# Nanobody edits against a putative pterin-4-alpha-carbinolamine dehydratase

The site on this putative pterin-4-alpha-carbinolamine dehydratase is built largely from β-strands, with leucines and valines lying among acidic and basic side chains. A binder has to cover the nonpolar surface while leaving the nearby charges either a partner or access to water.

Target sequence: MNRLSASERQAALRELPGWLELEEREAIGRSYQFKDFSEAFGFMTRVALAAEKADHHPEWRNVYRTVDVVLTTHDAGGVTERDVKLAKAMDAIAERCGAR

Starting nanobody: EVQLVESGGGLVQPGGSLTLSCAASGFSISGFGMAWYRQAPGKKRELVAYISIYNLKLYMKSVKGRFTISRDNAKNSVYLQMNSLRAEDTAVYYCAADSVKTLDEYWGQGTLVTVSS

In silico complex, binder last:
């Protein structure tokens, strides 16, 4: 899986309005806020199933209603289409869980 | 009363630097993700940089490598260091706070940054 070029990544991020670049890594990230812990955990549970099917997993952290997510493809040394696809799936799942 | 007050804006030449500050009162920023947004005339407000309560730092592509977001919870303040400024960075910059304990969202009134010869 090949790392996206800078222009390809910028084009992909235009479709992912809540996603931004990490400071010192070739990675994208987003912070989600949910109504409560139950919704945040439900989001993570649904994403975990999608990630397992895609064989591609996020780096993430949950505290209460907040889920911080980082996506990158370690073997490619940067962001690939697998990260973009998972980010889109995460946004769709988050919407159904009432994320902000 | 909850307030976010931005400062540090001004007129600067291309290639210059500015540091924006956002002082919070009425709440502790330690429980909040903090962000800088900007809005140029006739354009939609855009998210420029975000810092989570655990110091995950995120930037829009066009400012990555030029801008640095930071927070000082002891001073109840958040900062945006802007280097290598370009005409395209001209905008009103807003500080925002997102509660991790409620769904509340707080905004400052903005500080104008003009990058021009």

All structures and outcomes here are computed, not measured. Numbering runs sequentially along each chain rather than by an antibody scheme, and residues belong to the binder unless marked as the target's. Each variant is made from and compared with the baseline, the best design so far. The starting design meets the target mainly through CDR2 and nearby framework residues.

## Y59W + S99T

In CDR2, Y59 forms a backbone hydrogen bond with target E21 and rests against target E23. In CDR3, S99 grazes target Q33, R65 and R100. The variant is predicted to bind worse. W59 keeps the tyrosine's contacts and the T99 backbone bonds to target R100, while Y54 gains target T66 and L56 loses target V70. These mixed changes do not clearly explain the decline.

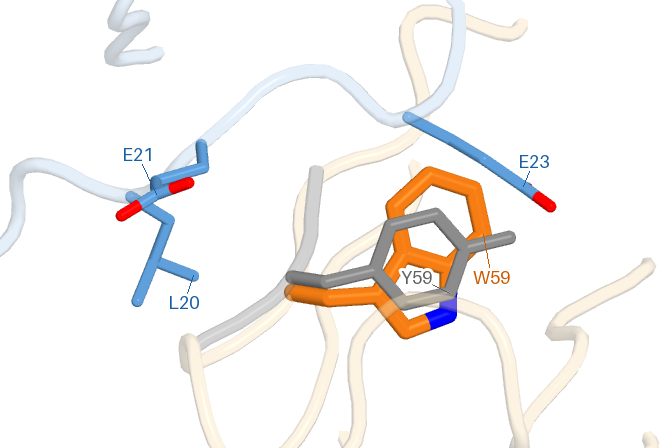
Y59W beside target L20, E21 and E23, with the old side chain gray, the new one orange and target residues blue. The close-ups each come from a single predicted structure, whose polar contacts are dashed; only those that persist from model to model count as bonds in the text.

## Y50S + K57N + K101Q

In CDR2, Y50 lies against target S31 and hydrogen-bonds to it, and K57 pairs backbones with target E23. K101 in CDR3 has no steady contact. Predicted binding is far worse, and the binder cannot be placed reliably. Losing the tyrosine's ring and reach is a plausible cause, though the edits are not separated.

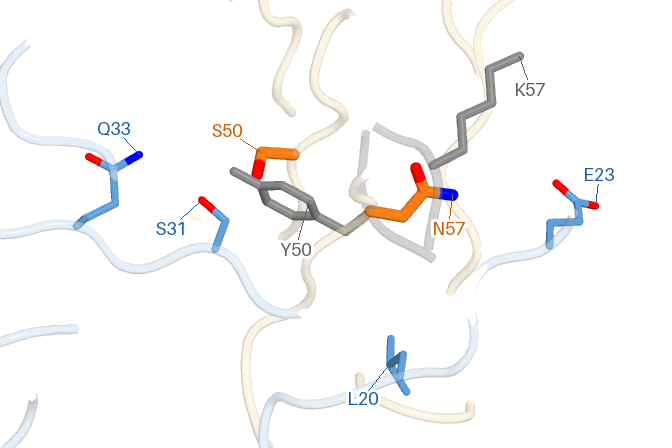
K57N and Y50S with target L20, E23, S31 and Q33.

## L58Q + K101F

L58 in CDR2 covers a patch formed by target L20, L22 and G29, whereas K101 has no lasting partner. This pair is predicted to bind far worse. No dependable pose emerges, perhaps because glutamine puts a polar amide on a nonpolar surface.

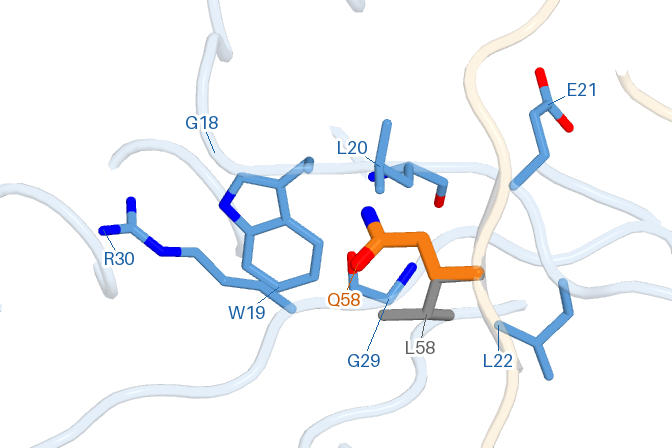
L58Q, laid onto the earlier design's pose, with target L20, L22 and G29.

## L58N + L103F

L58 sits on that same patch, and L103 in CDR3 brushes target R100. The model predicts worse binding. The pose shifts: N58 now meets target S31, Q33 and R100, F103 has no steady contact, and S52 and L56 lose target D68. The new hydrogen bonds from N58 apparently do not repay the lost leucine packing.

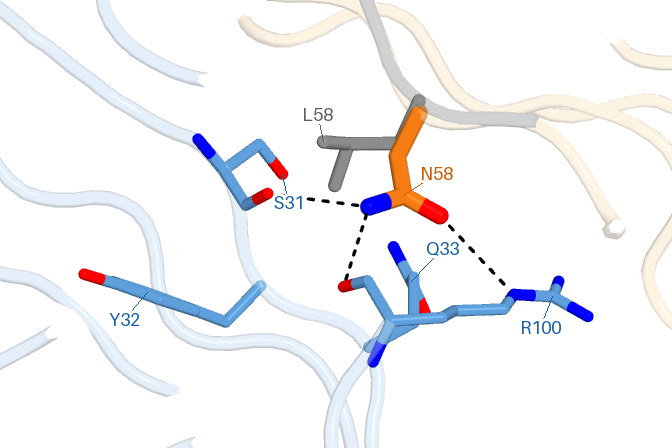
L58N near target S31, Q33 and R100, with the old binder laid onto the new pose.

## L56T + K57Y + S99L

L56 in CDR2 touches target L22, D68 and V70, K57 bonds to the backbone of target E23, and S99 makes only glancing contact. Together the edits are predicted to make binding far worse. The placement becomes uncertain. A shorter, more polar threonine may cover target L22 and V70 poorly, but the other edits could contribute.

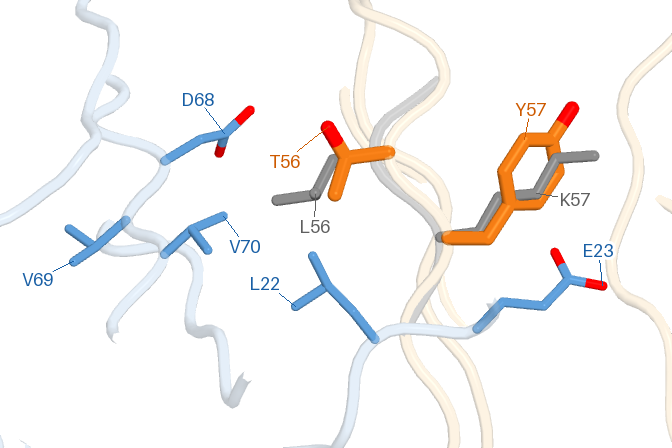
L56T and K57Y with target L22, E23, D68 and V70.

## L56K + Y59N + S99E

L56 rests on target L22, D68 and V70, Y59 runs along target E21 and E23, and S99 is at the fringe. This variant is also predicted to bind far worse, with no reliable pose. Placing a charge on nonpolar surface and removing the ring at 59 are both possible costs.

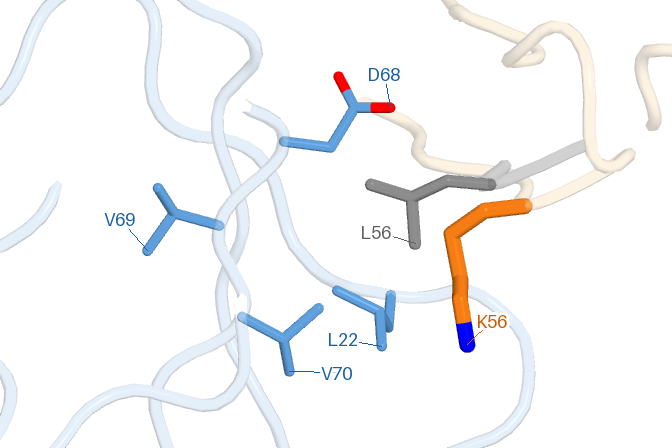
L56K with target L22, D68, V69 and V70.

## Y54F + L56D

Y54 in CDR2 leans on target R61 and V63, while L56 contacts target L22, D68 and V70. Binding is predicted to be worse. F54 preserves the ring's contacts, but D56 only skims target R61, and S52 loses its hydrogen bond to target D68. Aspartate is the likelier culprit, since it removes packing and brings a negative charge toward target D68.

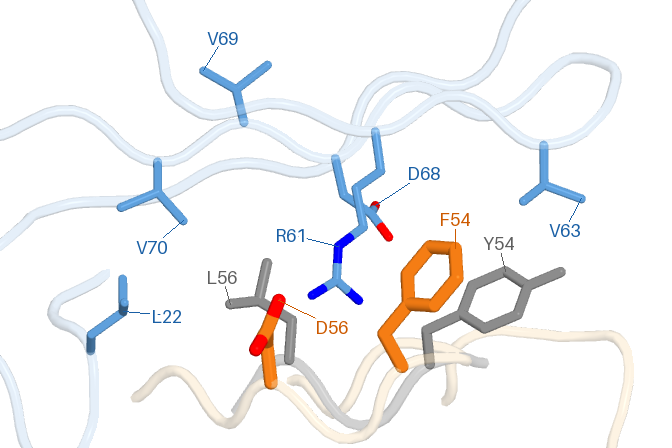
Y54F and L56D with target L22, R61, V63, D68 and V70.

## S28A + Y54D + L103D

S28 in CDR1 has no steady contact, Y54 lies on target R61 and V63, and L103 grazes target R100. The variant is predicted to bind better, and all three edits enter the baseline. D54 forms a salt bridge with target R61, Y50 replaces S52 as the hydrogen-bond partner of target D68, and L56 no longer touches that residue. A28 and D103 make no steady contact, so the salt bridge is the likeliest explanation, although it is not isolated.

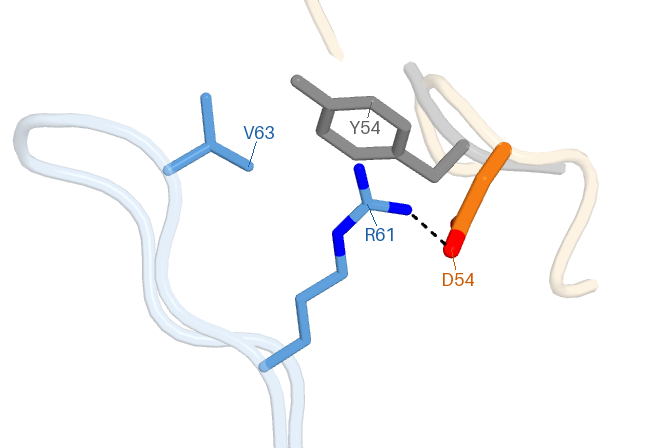
Y54D with target R61 and V63.

## D54Y + K57R

D54 holds the salt bridge to target R61, and K57 lies against target E23 with their backbones paired. Here predicted binding is worse. Y54 returns to target R61 and V63, the bond to target D68 passes back from Y50 to S52, and R57 gains a salt bridge with target E23. This supports aspartate at 54 and suggests that salt bridges are not interchangeable.

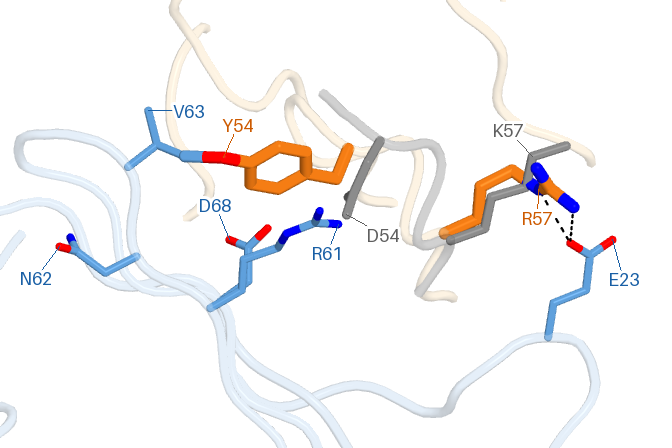
D54Y and K57R with target E23, R61, V63 and D68.

## I53L + K57Y

I53 in CDR2 touches target V63, and K57 adjoins target E23. The combination is predicted to bind worse. Y57 keeps the lysine's contacts, but L53 has no steady partner, which suggests that isoleucine's branching suits target V63 better.

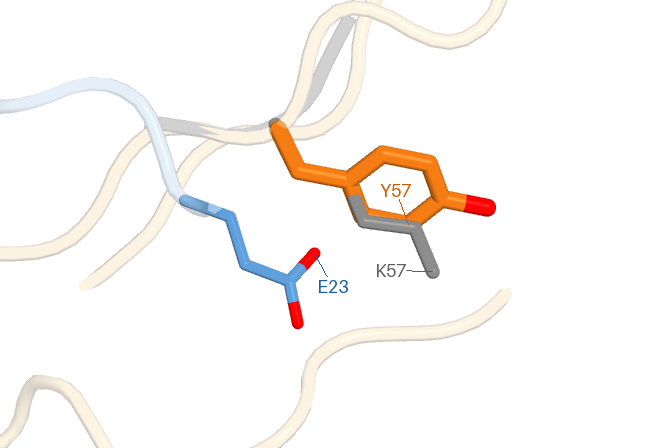
K57Y with target E23.

## D98R + D104S

In CDR3, D98 rests against target Q33 and D104 has no steady contact. Predicted binding is better, so both edits are carried forward. R98 hydrogen-bonds to target Q33, while S104 remains unengaged. The backbones of S99 and V100 now bond to target R65, and V100 settles against target T66. A less acidic loop may approach target R65 more easily, but neither edit can be credited alone.

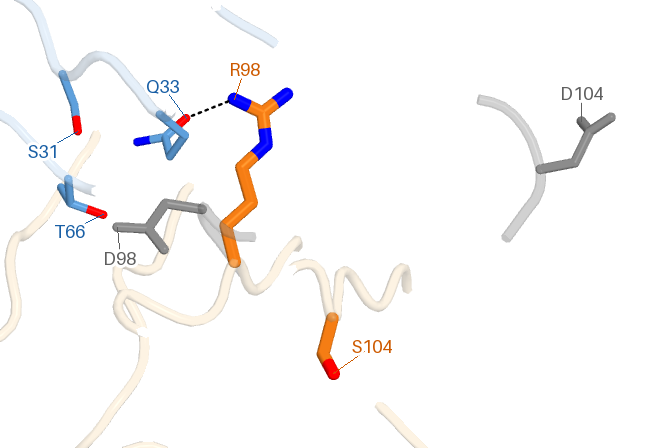
D98R and D104S with target S31, Q33 and T66.

## D54W + L58N

D54 pairs with target R61, despite lying near the like charge of target D68, and L58 covers target L20, L22 and G29. Replacing both is predicted to make binding far worse. The binder has no trustworthy placement, plausibly because the salt bridge and the leucine packing go together.

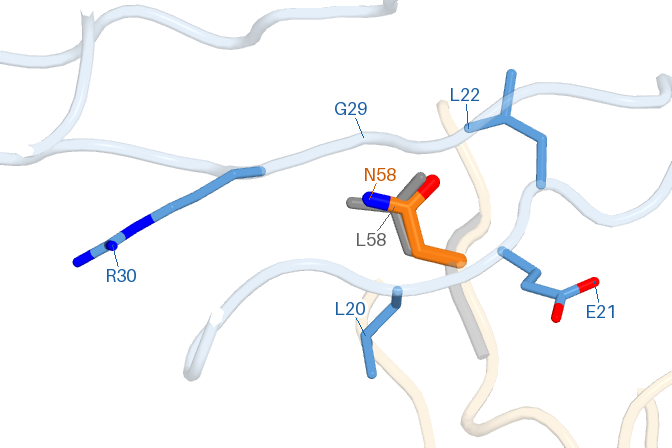
L58N with target L20, E21, L22, G29 and R30.

## Y59H + R98H + V100W

Y59 lines target E21 and E23, and R98 bonds to target Q33. V100 sits on target V63 and T66, its backbone bonding to target R65 and T66. The variant is predicted to bind far worse. H59 retains the tyrosine's contacts, but H98 and W100 only skim the target. The cost probably lies in CDR3, where tryptophan may be too bulky and histidine too short.

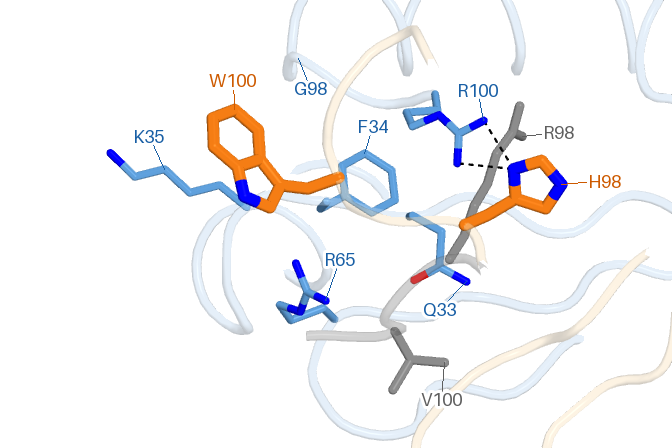
V100W and R98H near target Q33, R65 and R100, with the old binder laid onto the new pose.

## S52R + L58H

S52 in CDR2 now only brushes target D68, and L58 occupies the nonpolar patch. Far worse binding is predicted, and the pose is unresolved. Histidine may be too polar for the patch, or arginine too large for the serine's space.

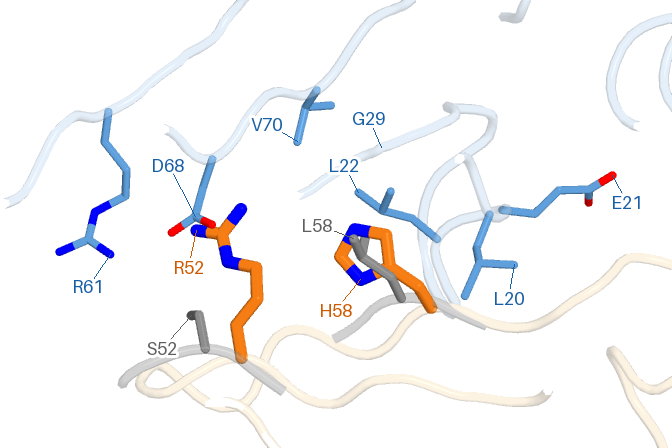
L58H and S52R with target L20, L22, G29, R61 and D68.

## Y50N + L58N

Y50 hydrogen-bonds to target S31 and D68, while L58 covers target L20, L22 and G29. The double asparagine variant is predicted to bind far worse and cannot be placed with confidence. Asparagine probably lacks both the tyrosine's reach and the leucine's nonpolar surface.

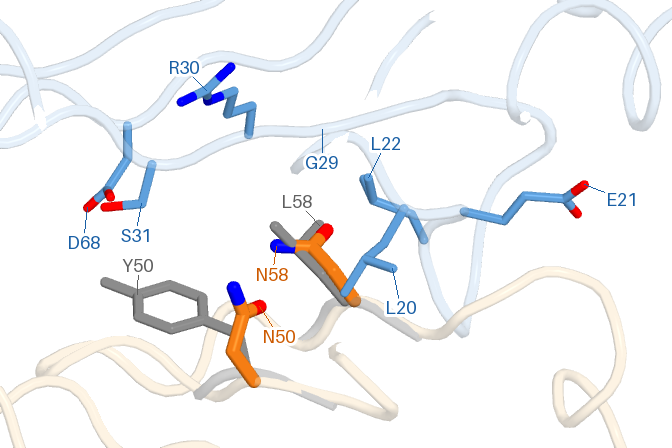
L58N and Y50N with target L20, L22, G29, S31 and D68.

## L58F + Y59F

L58 lies on target L20, L22 and G29, next to Y59 on target E21 and E23. The variant is predicted to bind about the same, and the baseline stays. F58 keeps the patch and extends to target R30 and V70, while L56 loses target L22. F59 keeps the tyrosine's contacts. Position 58 seems to accept a larger nonpolar group, and the hydroxyl at 59 looks dispensable.

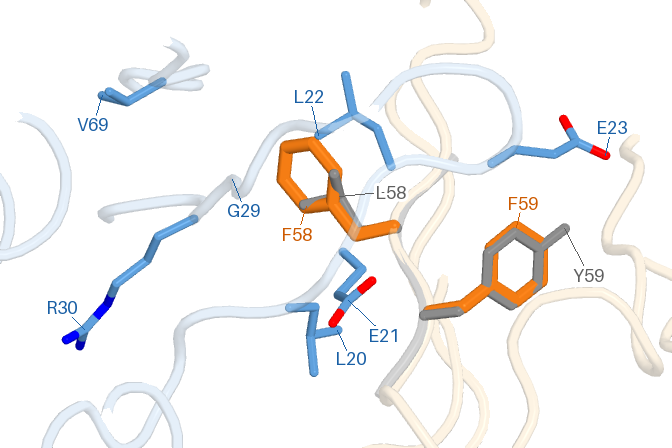
L58F and Y59F with target L20, E21, L22, E23, G29 and R30.

## Y50N + K57R + V100L

Y50 bonds to target S31 and D68, K57 touches target E23, and V100 rests on target V63 and T66. The prediction is far worse binding, without a settled pose. This fits the other replacements of Y50, although the longer leucine could also disturb CDR3.

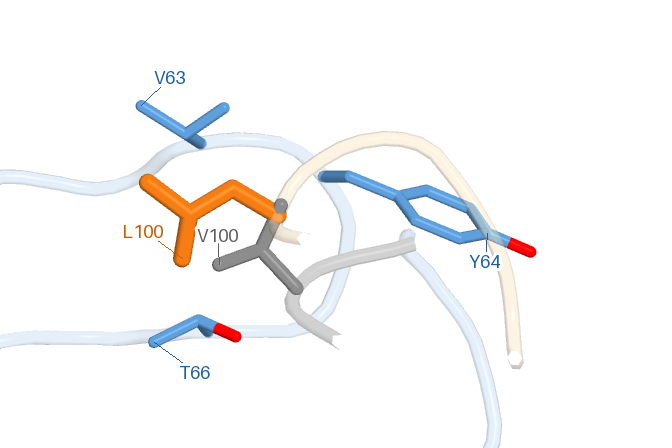
V100L with target V63, Y64 and T66.

## Y50R + V100A

Y50 links target S31 and D68, and the V100 side chain covers target V63 and T66. This variant is predicted to bind far worse. R50 still touches target S31 but loses the hydrogen bonds. A100 keeps its backbone bonds without the packing, and S99 loses its bond to target R65. Either edit could account for the drop.

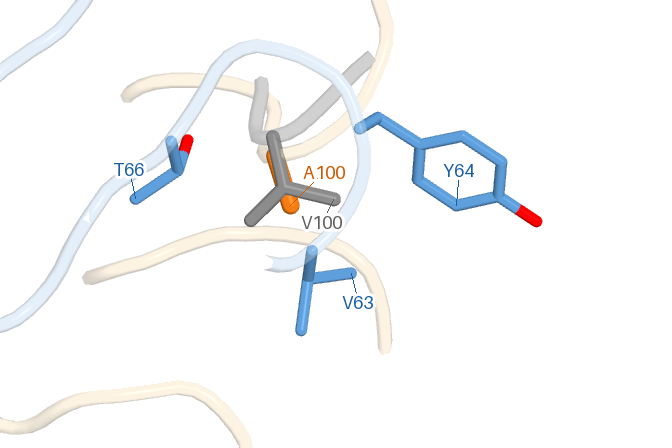
V100A with target V63, Y64 and T66.

## S28A + Y54D + D98R + L103D + D104S

The best design overall carries these five edits. It is predicted to bind far better than the start, and its interface is modelled with confidence.

Final sequence: EVQLVESGGGLVQPGGSLTLSCAASGFAISGFGMAWYRQAPGKKRELVAYISIDNLKLYMKSVKGRFTISRDNAKNSVYLQMNSLRAEDTAVYYCAARSVKTDSEYWGQGTLVTVSS

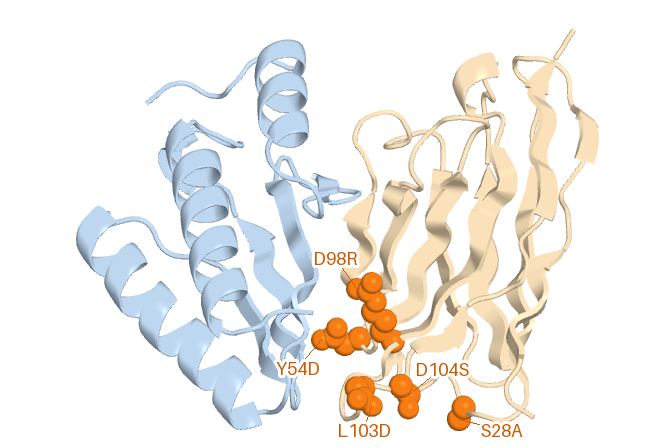
The final complex, with the target pale blue, the binder pale orange and side chains that differ from the start as orange spheres.

## What this target wants from a binder

The predictions favor a CDR2 with nonpolar side chains over target L20, L22 and V70: leucine at 56, and leucine or phenylalanine at 58. Around them they favor Y50 bonding to target S31 and D68, I53 against target V63, and aspartate at 54 facing target R61. Tyrosine or phenylalanine suits 59, whose backbone pairs with target E21, and framework K64 adds a salt bridge to that same glutamate.

In CDR3, the favored arrangement is a less acidic loop, with R98 reaching target Q33, a compact valine at 100 on target V63 and T66, and backbone bonds to target R65.

The predictions argue against polar or charged residues at 56 and 58, replacing Y50, and changing the size of V100. Every variant combines edits, so these preferences are inferences, best supported where they recur, as at 50, 56 and 58.